The target is a Cyanovirin-N domain-containing protein from Aspergillaceae.

Target sequence: MNFILMKPLALLSTFSIGVMATPIVSYAGYYYDSCTRPSITATNIAAGYCANVENIPIKSLSAYVFSGACENGKSPVLNAYTEANCESGLFETLSVDSEKLCFEADTTIVSLGVECV

Starting minibinder sequence: MRFYYEQLGSTKENFERFIKFLEEKSGGRIKVEKIDYSDSLSAILTMPDLDVLEELMKKYAKEYGIAIEYHLILLD

Co-folded model of the target and the binder:
């Protein structure tokens, strides 16, 4: 049979133990400045991917590395875009690490990308 | 506050386990309804804020060794 190696896709995304996992950044957008609750939109973004989020104005955003790490001495950055699909409208490139940091923003972020740089 | 919650790139088994984890560990702070186990792996979550969900997602990742990819949208 065709049991199609039931593990191949899940291995890369679900097996963080004993294998360097791709960094995942957690993003939240806030209605108020200074990341004052409540946040109104959120997503996780794996490095190398683009996440689209709801077209909602924010005054601040928070971000941190939820899990994983960049390889080869590289560091993760979050690219925030005012247009969908991470293709144009770059608003800011933010350095992120495991400590949740707040960034003031008065904008509408529509997509987010993560890369190791 | 009411949110649409969807797991991305997840399995039905992981999604179902996570939903049960929320129901068991939230202390009544998260109400789960409209659960879809087949097409979208999604649910409607009612909770006081996103911090409650983030807290439990960190605990889940620590207990099961899985980082959850998700999308969350405020409904109201």
């Amino acid at each position: 049979m065709n049991f199609i190696l039931m593990k191949p896709l899940a291995l890369l995304s679900t097996f963080s133990i004993g294998v360097m996992a791709t960094p995942i950044v957690s993003y939240a957008g806030y209605y108020y400045d200074s990341c004052t609750r409540p946040s109104i939109t959120a997503t996780n973004i794996a490095a190398g991917y683009c996440a689209n989020v709801e077209n909602i104005p924010i005054k601040s955003l928070s971000a941190y590395v939820f899990s994983g790490a960049c390889e080869n001495g590289k560091s993760p950055v979050l690219n925030a875009y005012t247009e969908a699909n991470c293709e144009s409208g770059l608003f800011e490139t933010l350095s992120v690490d495991s400590e949740k940091l707040c960034f003031e923003a008065d904008t509408t972020i529509v997509s987010l990308g993560v890369e190791c740089v | 506050m009411r949110f649409y919650y969807e797991q991305l790139g997840s399995t039905k088994e992981n999604f179902e386990r996570f939903i049960k984890f929320l129901e068991e560990k939230s202390g009544g702070r998260i109400k789960v309804e409209k659960i879809d186990y087949s097409d979208s792996l999604s649910a409607i979550l009612t909770m006081p804020d996103l911090d409650v969900l983030e807290e439990l997602m960190k605990k889940y990742a620590k207990e099961y060794g899985i980082a959850i990819e998700y999308h969350l949208i405020l409904l109201d």

Every structure and binding outcome here is a computed prediction, and none has been measured in an experiment.

Ile73Leu, in the binder's fourth strand, is predicted to weaken binding to the target. The replacement keeps the side chain's size and hydrophobicity but moves its branch one carbon farther from the backbone. Neither version has a reliable placement on the target, so there are no contacts to compare. The starting sequence remains the working design, the one each new step builds on and is judged against.

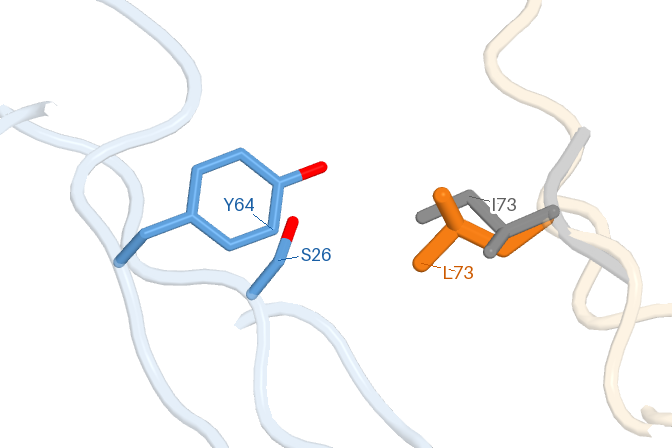
Ile73Leu with the old binder laid onto the new pose, showing the old side chain in gray, the new one in orange, and target residues Ser26 and Tyr64 in blue. Only one of the repeated predictions is pictured each time, with dashes for its possible hydrogen bonds; only those that persist from model to model count as bonds in the text.

His71Ser makes the binder bind worse in the prediction. On the same strand, a small hydroxyl-bearing side chain takes the place of an imidazole ring. The binder's position is uncertain with either residue, so the loss cannot be traced to a particular interaction.

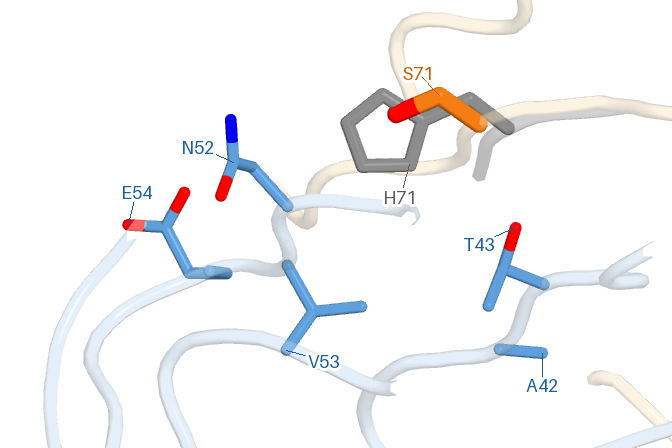
His71Ser, with target residues Ala42, Thr43, Asn52, Val53 and Glu54.

The expected effect of Met1Asn is that binding gets weaker. The start of the binder's first strand trades a flexible, hydrophobic side chain for a short amide, and the binder still finds no definite site.

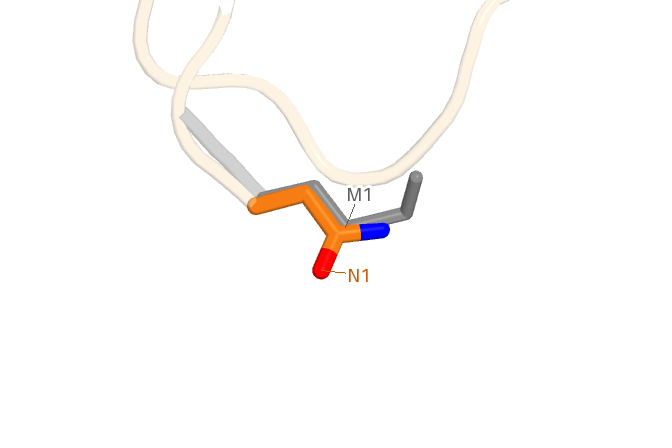
Met1Asn, with the old binder laid onto the new pose and no target residue near enough to draw.

Next comes Glu54Val, and predicted binding worsens. This removes a negative charge from the binder's second helix. Valine generally suits helices less well than glutamate, which may contribute, though there is no dependable interface to inspect.

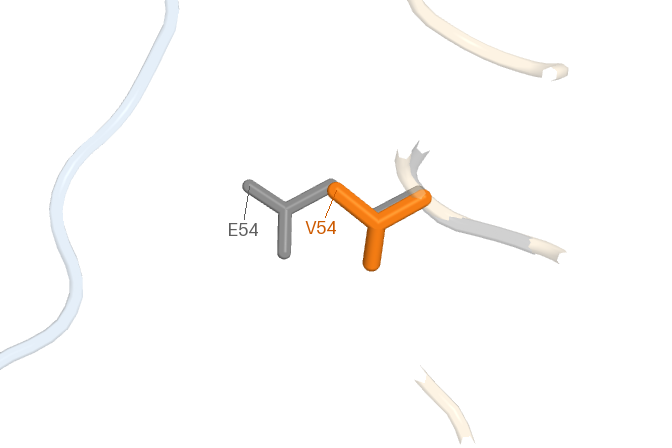
Glu54Val, with the old binder overlaid on the new pose and no target residue in range.

Glu54Pro weakens modelled binding to the target. Proline has no backbone NH to donate to a helical hydrogen bond. Both replacements at this position could therefore reflect a less stable helix or the missing carboxylate, and the uncertain placements cannot separate those ideas.

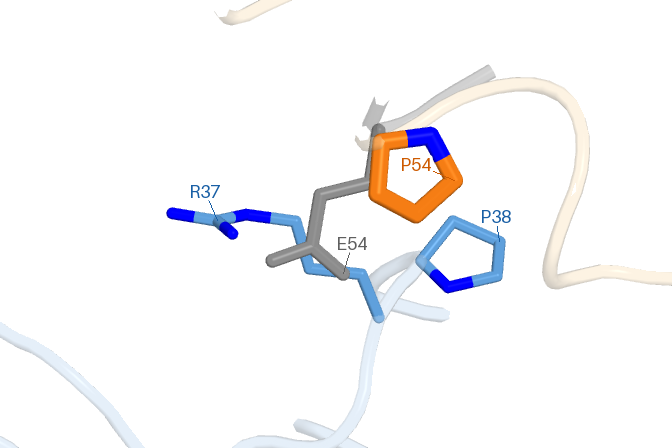
Glu54Pro, with the old binder overlaid on the new pose, beside target Arg37 and Pro38.

With Asp49Glu, the binder is predicted to bind worse. This loop residue keeps its charge and grows by one methylene group. The complex remains poorly defined and offers no explanation.

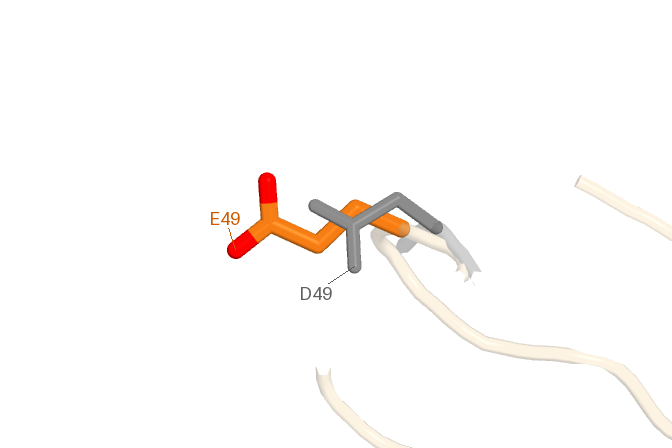
Asp49Glu, with the old binder superimposed on the new pose and no target residue close enough to show.

The computed effect of Lys58Val is weaker binding. A long, positively charged side chain on the second helix becomes short and branched. Lost reach or lower helix preference could matter, but neither version docks convincingly.

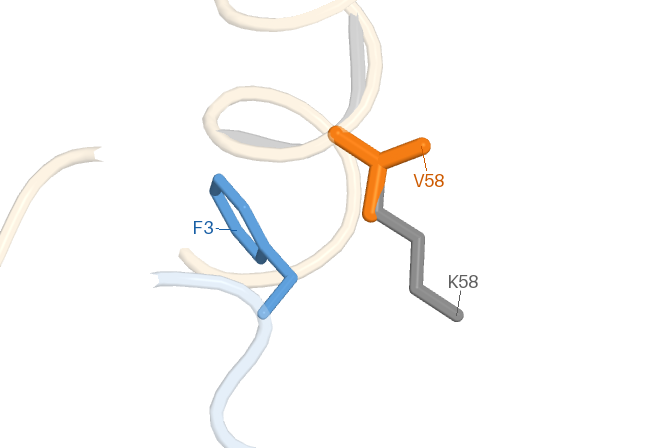
Lys58Val, with the old binder laid onto the new pose, alongside target Phe3.

For Met57Phe/Tyr70Glu, the prediction is that binding worsens. The second helix gains an aromatic ring, while the fourth strand gives one up for a negative charge. The binder stays unsettled, and the decline cannot be assigned to either replacement alone.

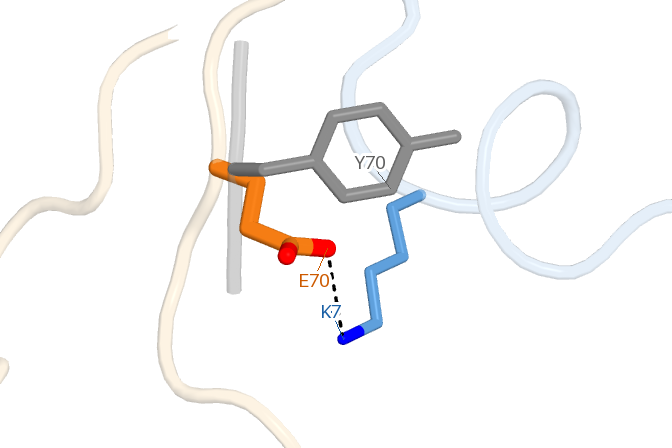
Tyr70Glu, with the old binder overlaid on the new pose, alongside target Lys7.

His71Leu is expected to weaken binding to the target. Leucine offers hydrophobic bulk on the fourth strand, but its side chain cannot form hydrogen bonds. Like serine, it fares worse than histidine, with no trustworthy contacts to say why.

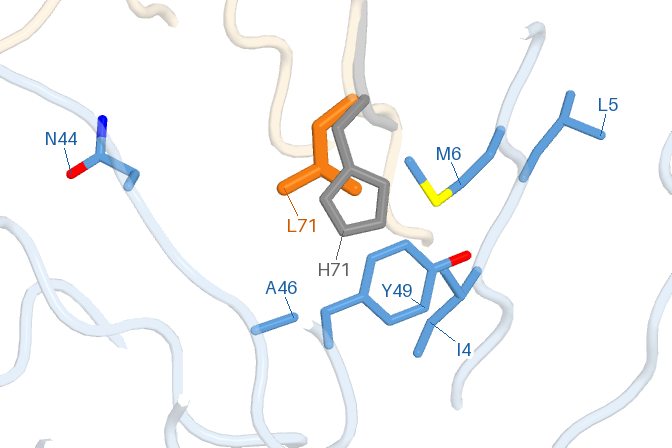
His71Leu, with the old binder superimposed on the new pose, among target Ile4, Leu5, Met6, Asn44, Ala46 and Tyr49.

Tyr70Gln/Ile73Val makes for a worse binder in the prediction. Both replacements shrink side chains on the fourth strand, removing an aromatic ring at one position and a methyl group at the other. No clear binding mode emerges, and their separate effects are unknown.

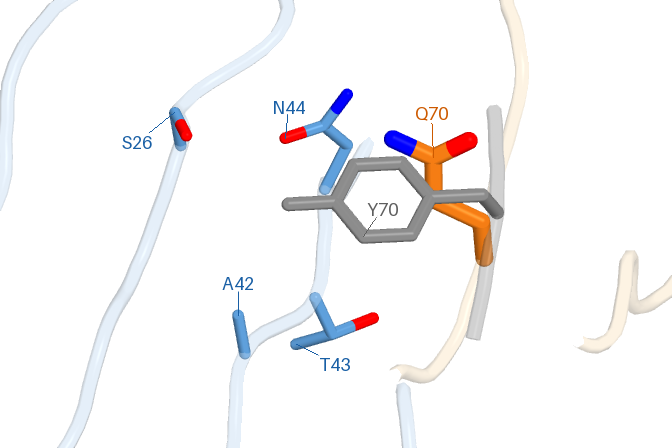
Tyr70Gln, with target residues Ser26, Ala42, Thr43 and Asn44.

The predicted effect of Leu72Gln is that binding gets weaker. A hydrophobic residue on the fourth strand becomes polar, and the binder's placement remains in doubt. The working design is still the starting sequence.

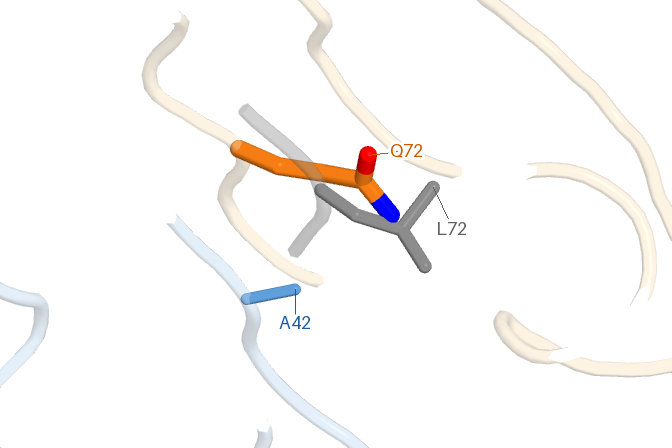
Leu72Gln, with target residue Ala42.

The next step is Leu72Ile, and predicted binding improves greatly. The binder now takes up a well-defined position. Its Ile72 rests against target Ala42, their backbones share a hydrogen bond, and the Ile72 backbone also hydrogen-bonds to target Thr41. This is the pattern of a binder strand pairing with a target strand.

Leucine has the same backbone groups, so why should its isomer do so much better? Isoleucine branches at the beta carbon, right beside the backbone, and that favors an extended strand. It may hold the backbone in the shape needed for pairing, which would also fit the poor showing of glutamine, another residue without that branch. Leu72Ile enters the working design.

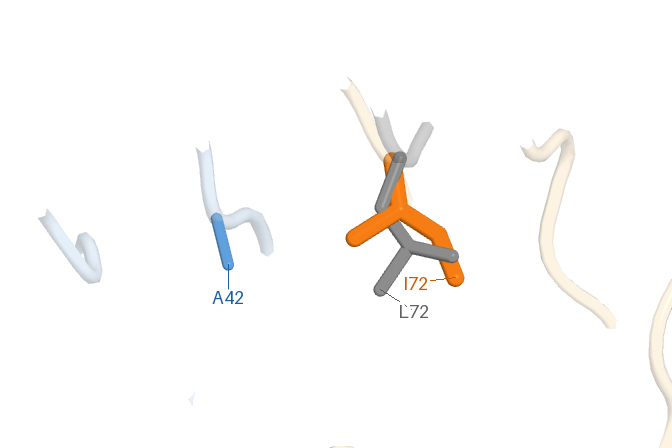
Leu72Ile, with target residue Ala42.

His71Ser, tried on this new background, sharply weakens predicted binding. In the working design, the binder's His71 hydrogen-bonds to target Thr43 and lies against target Val53. With serine, the binder no longer has a reliable placement. Serine can form hydrogen bonds too, but it is probably too short to reproduce the ring's combination of reach and packing surface.

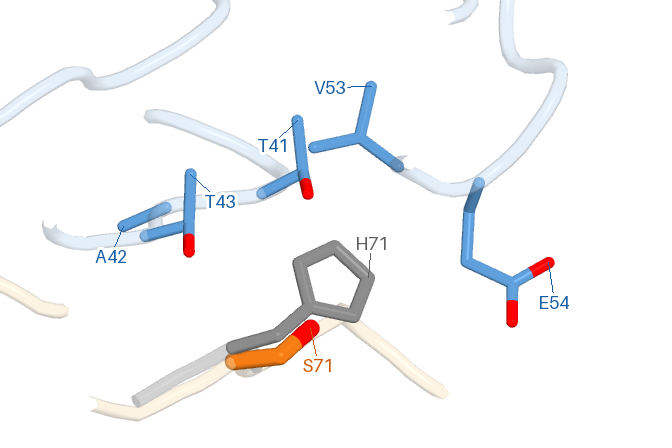
His71Ser, with target residues Thr41, Ala42, Thr43, Val53 and Glu54.

With Ile73Leu, the binder is modelled to bind far worse. Its Ile73 sits against target Glu54 and Ile56, and moving the branch costs the complex its defined arrangement. This mirrors the result next door at binder position 72. Hydrophobicity alone seems insufficient on this strand, and isoleucine's shape, its strand preference or both may be what counts.

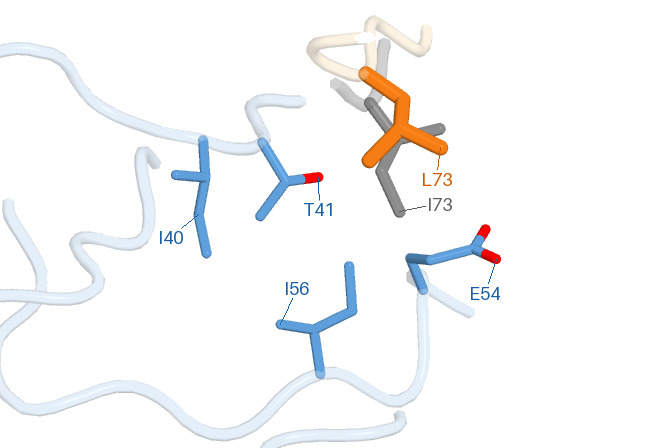
Ile73Leu, with target residues Ile40, Thr41, Glu54 and Ile56.

The expected effect of Lys58Arg is much weaker binding. From the second helix, the binder's Lys58 lies against target Tyr64 and Phe66, a reminder that lysine's hydrocarbon stem can pack against aromatic rings. Arginine keeps the positive charge, yet the docking becomes uncertain. The contacts do not explain so large a loss, though charge alone is evidently not enough.

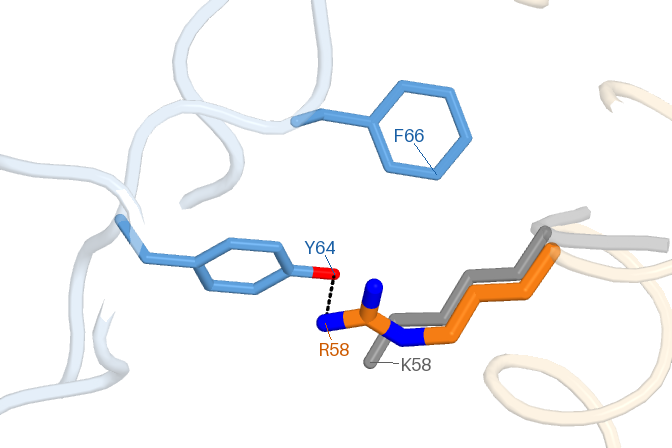
Lys58Arg, with target residues Tyr64 and Phe66.

For Leu74Val, computed binding worsens greatly. The binder's Leu74 continues the fourth strand's pairing through a backbone hydrogen bond with target Ile40, and it also packs against that residue. With valine, the binder loses its clear footing. Valine is beta-branched and well suited to strands, so leucine's longer reach may matter more here than strand preference.

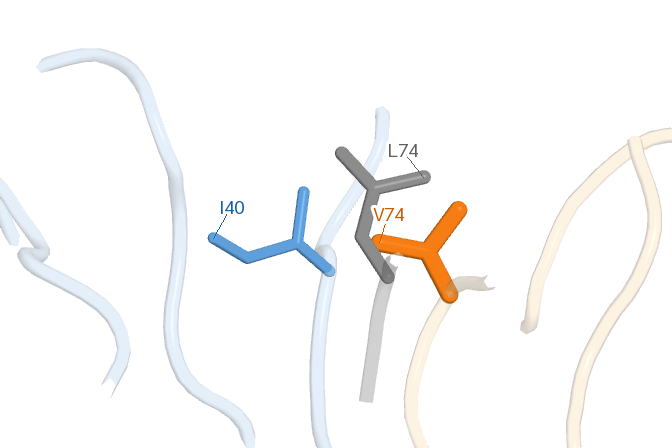
Leu74Val, with target residue Ile40.

His71Ser/Ile73Leu is predicted to weaken binding severely. The pair alters the strand side chains that meet target Thr43, Val53, Glu54 and Ile56, and no dependable interface remains. Each replacement is very costly alone, and neither rescues the other. The working design still carries only Leu72Ile.

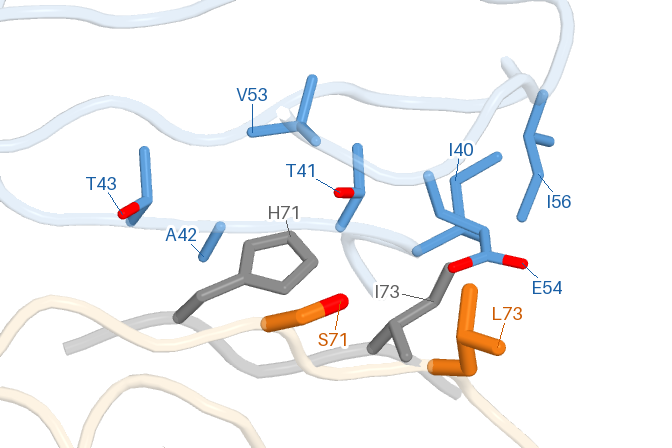
His71Ser/Ile73Leu, with target residues Ile40, Thr41, Ala42, Thr43, Val53, Glu54 and Ile56.

Lys58Trp/Ala61Lys makes the binder bind far better in the prediction. Both positions lie on the second helix, about a turn apart. Trp58 keeps the packing against target Tyr64 and Phe66 and adds a hydrogen bond to Tyr64. Lys61 touches target Phe66, as alanine does, and also reaches its backbone with a hydrogen bond.

Tryptophan's broad ring plausibly suits this aromatic patch better than lysine, arginine or valine, while lysine at binder position 61 supplies a donor that alanine's methyl group lacks. Because the replacements arrive together, neither can take the credit alone. Both join the working design.

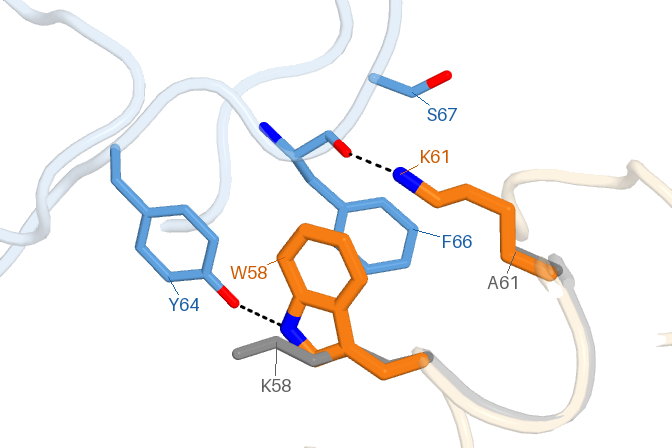
Lys58Trp/Ala61Lys, with target residues Tyr64, Phe66 and Ser67.

The predicted effect of Asp76Asn is that binding gets stronger. In the loop at the binder's C-terminus, a negatively charged side chain becomes a neutral amide of similar size. Neither residue keeps a consistent contact with the target, so the interface does not explain the gain, although an indirect effect of charge is possible. The replacement is kept.

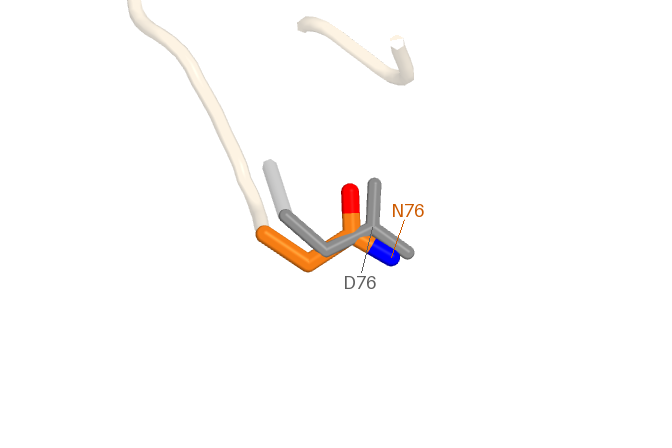
Asp76Asn, with no target residue near enough to draw.

The best design overall is Lys58Trp/Ala61Lys/Leu72Ile/Asp76Asn. It is predicted to bind far better than the starting sequence, with a confidently modelled interface.

Final sequence: MRFYYEQLGSTKENFERFIKFLEEKSGGRIKVEKIDYSDSLSAILTMPDLDVLEELMWKYKKEYGIAIEYHIILLN

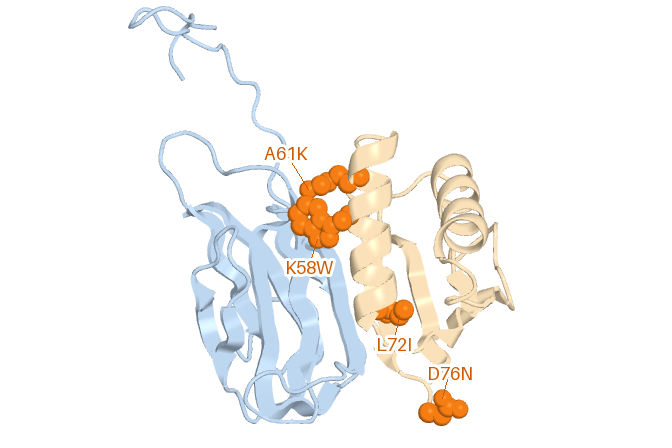
The whole final complex, with the target in pale blue, the binder in pale orange, and the side chains that differ from the start as orange spheres.

The predictions favor a binder that lays a strand alongside the target's Ile40 to Asn44. Binder Tyr70, Ile72 and Leu74 form backbone hydrogen bonds with target Asn44, Ala42 and Ile40, respectively, and pack against the same residues. The preferred side chains are specific: isoleucine over leucine or glutamine at position 72, but leucine over valine at 74. Between them, binder position 71 does best with histidine, which combines a hydrogen bond to target Thr43 with packing against Val53. Position 73 favors isoleucine against target Glu54 and Ile56.

They also favor a helix that covers the target's Tyr64 and Phe66. A large aromatic residue at binder position 58 and a long hydrogen-bond donor at 61 work well as a pair, with binder Met57 and Ala67 adding packing around Phe66. Binder Glu54 hydrogen-bonds to target Tyr64 and forms a salt bridge with target Lys100. Binder Asp51 forms another with target Arg37, while binder Leu50 rests on target Ser39 to Thr41 and binder Met1 on target Pro38. These supporting contacts appear in the final model, but none is tested by a replacement in a well-placed binder.

The changes to avoid, by these predictions, are shrinking the side chains of the pairing strand and putting valine or proline at the helix positions where they are tried. Conservative swaps deserve caution too: Ile73Leu, Leu74Val and Lys58Arg all preserve the general chemistry, yet each is enough to unsettle the whole modelled interface.